Student: The target is a thioredoxin-dependent peroxiredoxin, an enzyme that reduces peroxides. The binder is a nanobody, numbered sequentially along its chain.

Target sequence: MKSAPAFSLKNQDSKMVSLSDYDGQWLLLYFYPKDDTPGCTKEACNFRDWKEYLAEKGLEVVGISKDSPQSHSKFAQKHKLNFTLLSDPDAVVIKAYEAYGEKKMFGKTYLGIKRNSYLIDPKGQIVKSYLNVNPSKHISEITKDFENFIQN

Starting nanobody: QVQLVESGGGSVQAGGSLRLSCAASGNTSRLYEIGWFRQGPGKEREGVASITGDGSKAYYTDSVKGRFTISQDNAKNTIYLQMNSLKPEDTAMYFCAGITTPPPDVDYPEDFYYWGRGTQVTVSS

What does the site look like?

Tutor: It spans the target's loop and helix from P33 to C40, two strands joined by a loop carrying F106, and a patch around P135. The binder's F37, S50, Y59, Y108 and F112 gather around target F106, while its CDR3 residue D107 forms salt bridges with target K103 and R115. All structures and binding changes here are computational predictions rather than observations. Each variant is compared with the parent sequence, the best design up to that point.

Student: What does D107W do in CDR3?

Tutor: Predicted binding is about unchanged, and the parent sequence stays. Tryptophan cannot make the aspartate's salt bridges to target K103 and R115, but the variant has no reliable pose, so the tie goes unexplained.

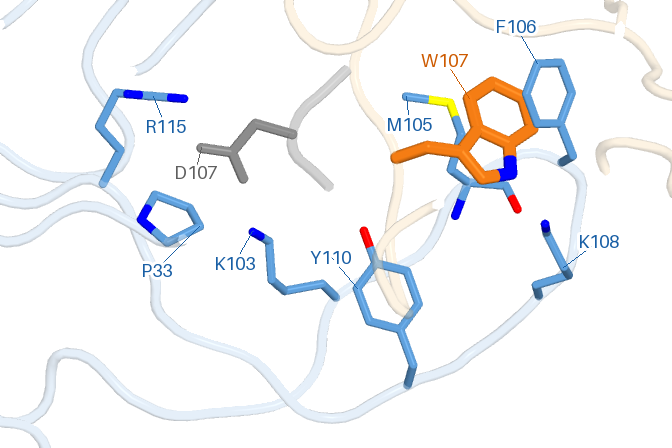
D107W laid onto the parent's pose near target P33, K103 and R115, with the old side chain gray, the new one orange and target residues blue. In every panel, a dashed line is a polar contact in that particular model; a bond that most other predictions lack is treated as absent in the text.

Student: And P103L, P104S and E110D together, all in CDR3?

Tutor: This variant outperforms in silico and becomes the parent sequence. Binder P103 only grazed target K108, whereas leucine packs against target F106 and Y110. S104 gains light contacts, D110 loses the glutamate's backbone hydrogen bond to target G39, and binder E33 loses its salt bridge to target K108. Leucine between aromatic rings is a plausible benefit, but the three swaps share the credit.

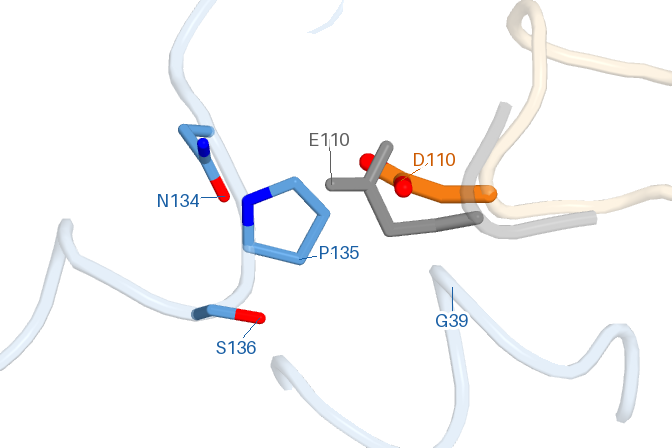
E110D beside target G39, N134 and P135.

Student: What about D105E in the same loop?

Tutor: It is expected to reduce affinity, so it is dropped. Both acids lie against target K34 and form a salt bridge with it, so the contacts don't explain the loss.

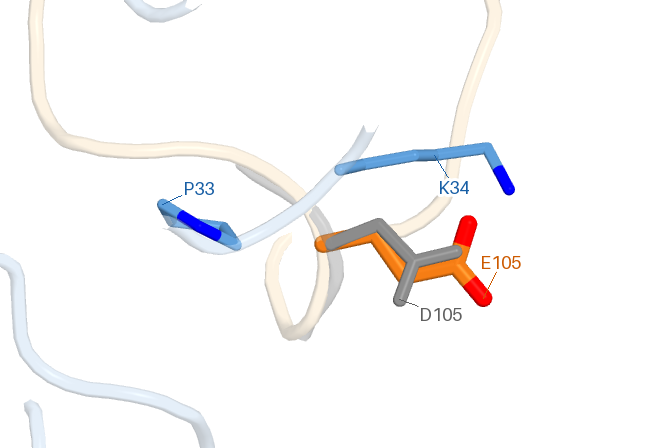
D105E beside target P33 and K34.

Student: How do E33Y in CDR1, Y59W in CDR2 and D110T in CDR3 fare together?

Tutor: They underperform in silico and are discarded. In the parent, Y59 rests against target F106 and K108, while E33 and D110 make only glancing contacts. Larger rings might crowd that target loop, but with three swaps and no dependable pose, none can be singled out.

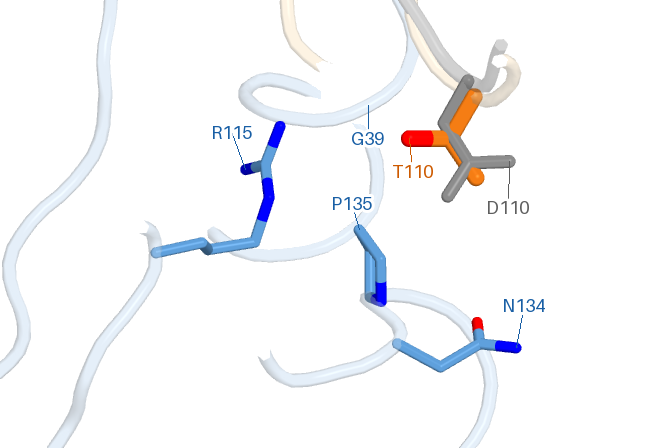
D110T near target G39, N134 and P135.

Student: And D110V alone?

Tutor: It probably underperforms in silico, so aspartate stays. Valine restores the backbone hydrogen bond to target G39 and packs against G39 and P135, which aspartate only brushed. Binder E33 and L103 also gain contacts with target K108. Added contacts evidently don't guarantee a better prediction.

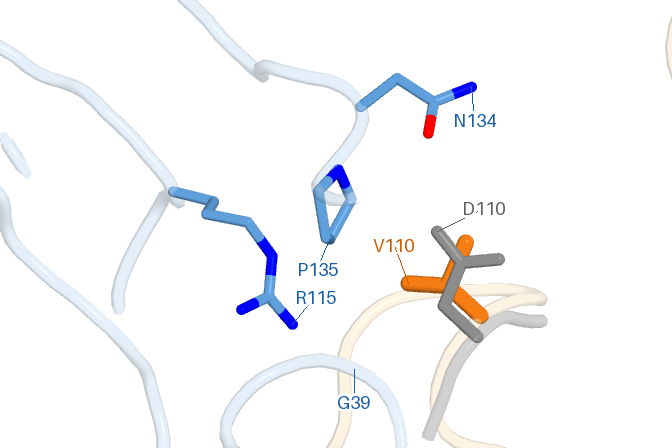
D110V near target G39, N134 and P135.

Student: What happens with L103E?

Tutor: That swap is predicted to diminish binding and is rejected. The leucine lies against target F106 and Y110, and a charged carboxylate presumably suits those rings poorly. No trustworthy pose shows where it would go.

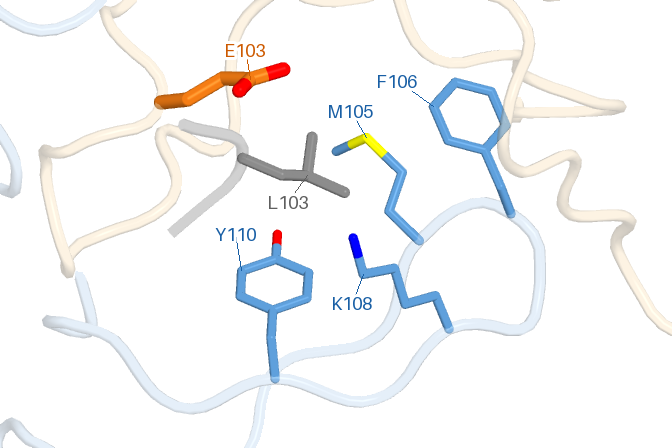
L103E laid onto the parent's pose near target F106, K108 and Y110.

Student: And its neighbour, with S104L?

Tutor: The variant underperforms in silico, so serine remains. Serine lightly touches target K103 and the stretch from Y110 to I113. Leucine may be too bulky there, although its pose is too uncertain to tell.

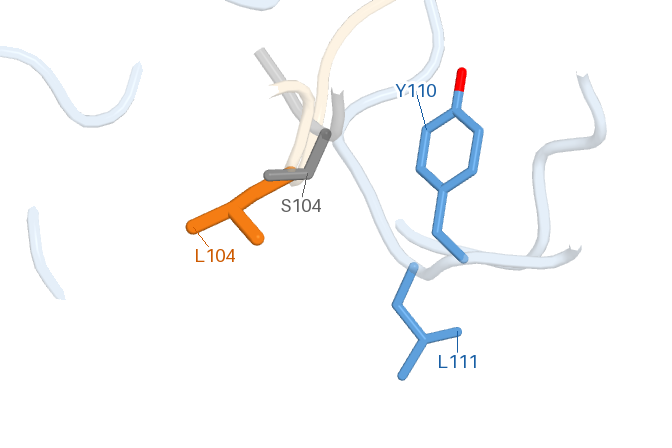
S104L laid onto the parent's pose near target Y110 and L111.

Student: What does Y108I do, further along CDR3?

Tutor: It is expected to enhance affinity and joins the parent sequence. The tyrosine by now only skimmed target M105, while isoleucine packs against target P135. Binder L103 gains contact with target K108, and binder V106 with target M105. The smaller, branched hydrophobe may let the loop settle more closely.

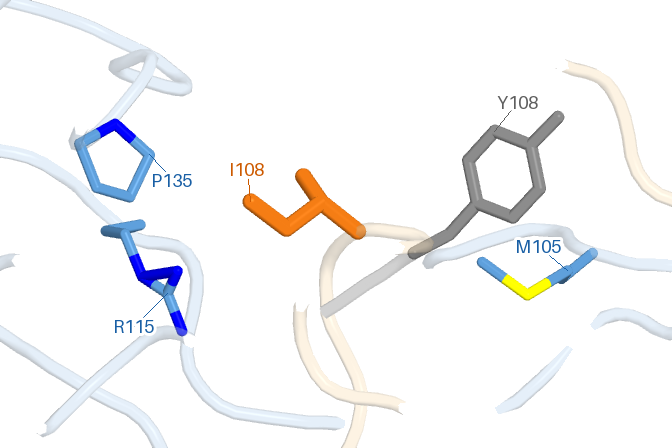
Y108I among target M105, R115 and P135.

Student: How about D105E, D110F and Y113D together in CDR3?

Tutor: They are predicted to boost binding greatly, and all three carry forward. Position 110 keeps its backbone hydrogen bond to target G39, but trades a salt bridge with target K42, present in this parent, for ring packing on target N134 and P135. E105 pairs with target K34, and D113 keeps the tyrosine's contact with target P38 while losing T37. Framework E44 gains a salt bridge to target K137, and some packing on target M105 goes. The ring is a tempting explanation, especially as D105E alone fared worse, but this variant doesn't isolate it.

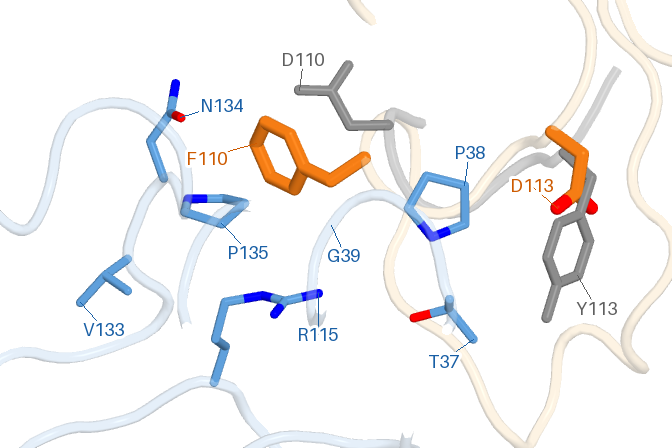
D110F and Y113D near target T37, P38, G39, N134 and P135.

Student: What follows from I108V?

Tutor: Affinity is expected to fall, so isoleucine stays. In this parent it packs against target M105 and F106, while valine, one carbon shorter, reaches only M105. That lost reach may matter more than the contacts binder E33 and D107 gain elsewhere.

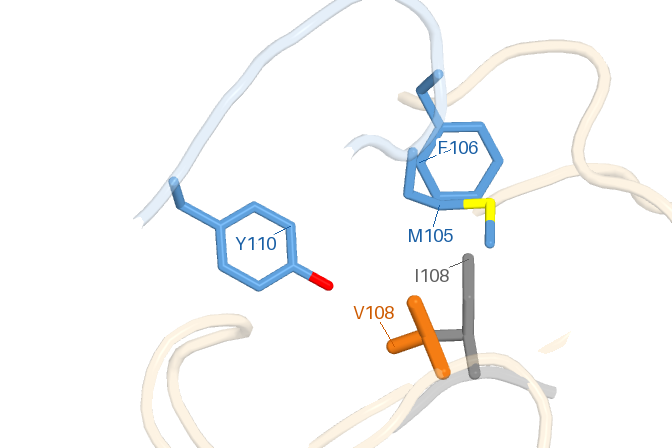
I108V beside target M105, F106 and Y110.

Student: And F110L?

Tutor: It underperforms in silico and isn't kept. Leucine preserves the backbone bond to target G39 and the packing on P135, but loses N134. The bridge from binder E44 to target K137 also disappears. A broad, flat ring seems to cover this patch better than an aliphatic side chain.

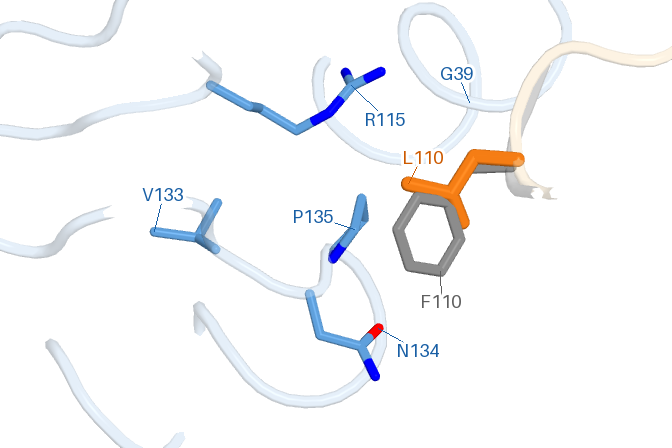
F110L near target G39, N134 and P135.

Student: What about I99T, near the start of CDR3?

Tutor: It is predicted to boost binding and enters the parent sequence. Neither residue touches the target consistently. Packing against target K34 passes from binder T101 to E105, so an indirect effect on loop shape is possible, but the contacts offer no clear reason.

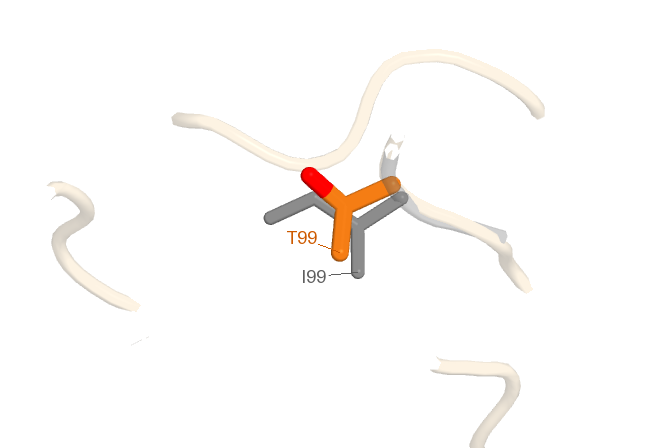
I99T, with no target residue close enough to be drawn.

Student: How does V106D fare in CDR3?

Tutor: It is expected to reduce affinity sharply and is dropped. The valine's backbone hydrogen-bonds to target K103. Aspartate has the same backbone, so the trouble may be a charge pressed against the target's strands, though no reliable pose confirms that.

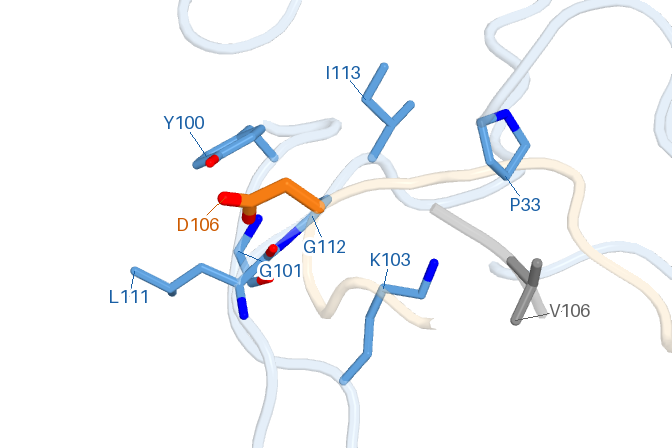
V106D laid onto the parent's pose near target P33, K103, L111 and I113.

Student: And F110D?

Tutor: It underperforms in silico by a wide margin, so phenylalanine stays. Aspartate keeps the backbone bond to target G39 and forms a salt bridge with target K42, but gives up the packing on N134 and P135. Binder I108 also loses target M105 and F106. This single swap shows that the predictions depend heavily on the ring, and a salt bridge doesn't appear to compensate.

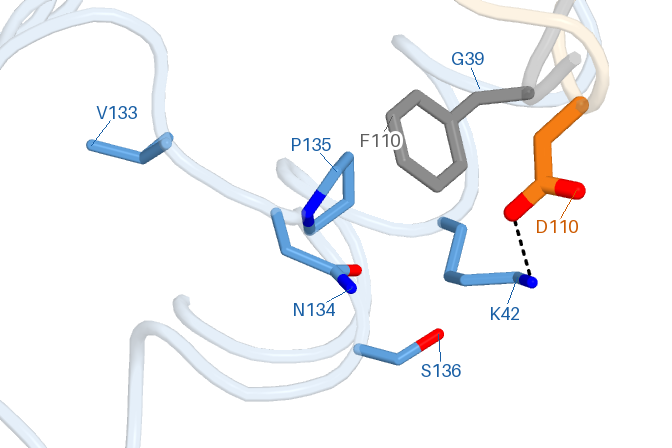
F110D near target G39, K42, N134 and P135.

Student: What do V106F, I108V and D111Y do together in CDR3?

Tutor: They are predicted to diminish binding severely and are all discarded. In the parent, D111 hydrogen-bonds to target T37 and the backbone of G39 and C40, and forms a salt bridge with target R115. Tyrosine could hardly reproduce that network. But I108V was unfavorable alone, V106F adds bulk, and the pose is uncertain, so the blame can't be divided.

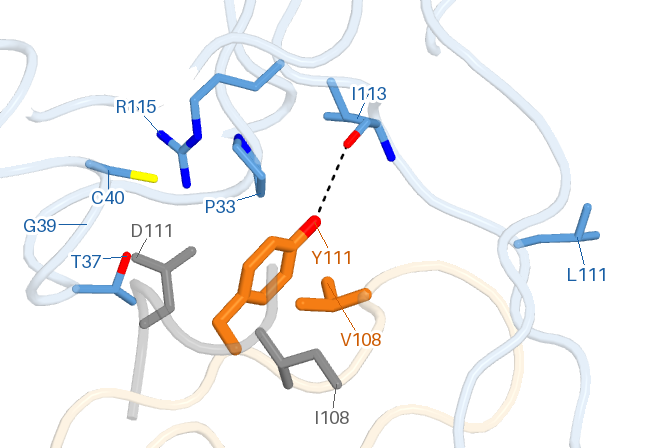
D111Y and I108V near target T37, G39, C40 and R115.

Student: What about Y59F in CDR2?

Tutor: Predicted affinity holds about level, and the parent sequence is retained. Phenylalanine loses the tyrosine's hydrogen bond to target K108 but still packs against target F106 and K108. That suggests the hydroxyl contributes little.

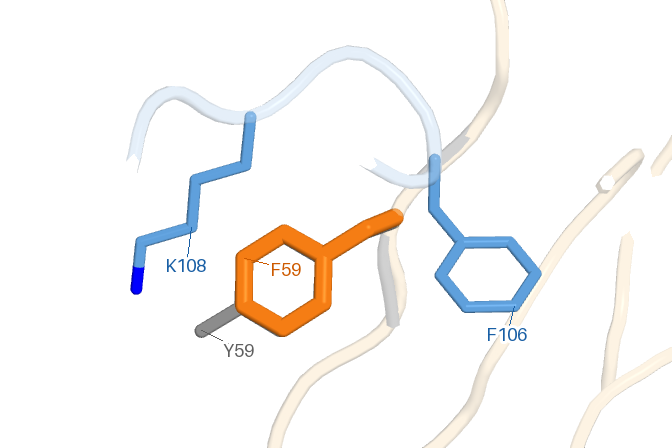
Y59F beside target F106 and K108.

Student: And D107V, I108T and F112R together in CDR3?

Tutor: The variant underperforms badly in silico and is rejected. Valine removes the charge that paired with target K103 and R115, while threonine and arginine put polar groups where hydrophobes met target M105 and F106. Any of these could hurt, and there is no credible pose to help separate them.

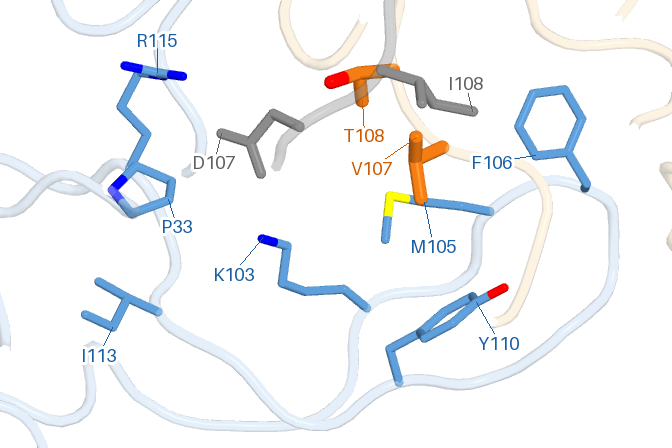
D107V and I108T laid onto the parent's pose near target K103, M105, F106 and R115.

Student: Which design comes out best overall?

Tutor: The parent sequence that took in I99T. Relative to the start, it carries I99T, P103L, P104S, D105E, Y108I, E110F and Y113D, all in CDR3. It far outperforms the starting nanobody in silico, and its interface is predicted with confidence.

Its sequence is: QVQLVESGGGSVQAGGSLRLSCAASGNTSRLYEIGWFRQGPGKEREGVASITGDGSKAYYTDSVKGRFTISQDNAKNTIYLQMNSLKPEDTAMYFCAGTTTPLSEVDIPFDFDYWGRGTQVTVSS

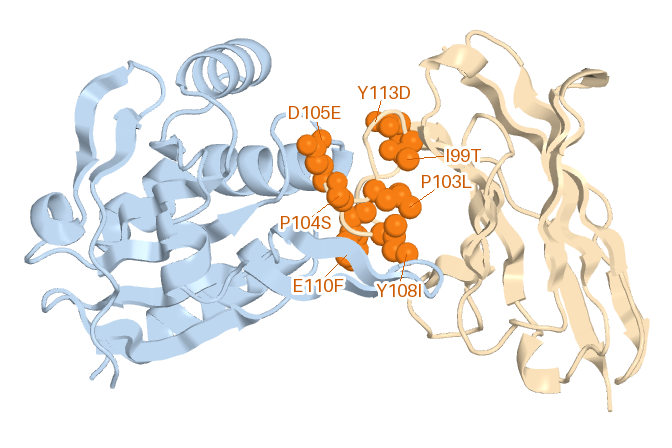
The whole final complex, with the target pale blue, the binder pale orange and the side chains that differ from the start as orange spheres.

Student: So what does this target want from a binder?

Tutor: The predictions favor hydrophobic cover on two patches. Target F106 is surrounded by binder F37, S50, Y59, L103, I108 and F112, and hydrogen-bonds through its backbone to binder Y60. There, leucine suits binder position 103, isoleucine beats both tyrosine and valine at 108, and either tyrosine or phenylalanine serves at 59. Over target N134 and P135, binder position 110 does best with phenylalanine.

Around those patches, the modelled interface pairs binder acids with target bases: E44 with K137, D62 with K104, E105 with K34, and D107 with K103 and R115. Binder D111 also reaches target R115 and hydrogen-bonds into the T37 to C40 stretch. Their individual worth is less certain, since D107W made little difference and D111 was never changed alone.

The predictions also favor threonine over isoleucine at binder position 99 and the small serine over leucine at 104. They argue against acids at binder positions 103, 106 and 110, and against giving up hydrophobic packing just to gain a salt bridge.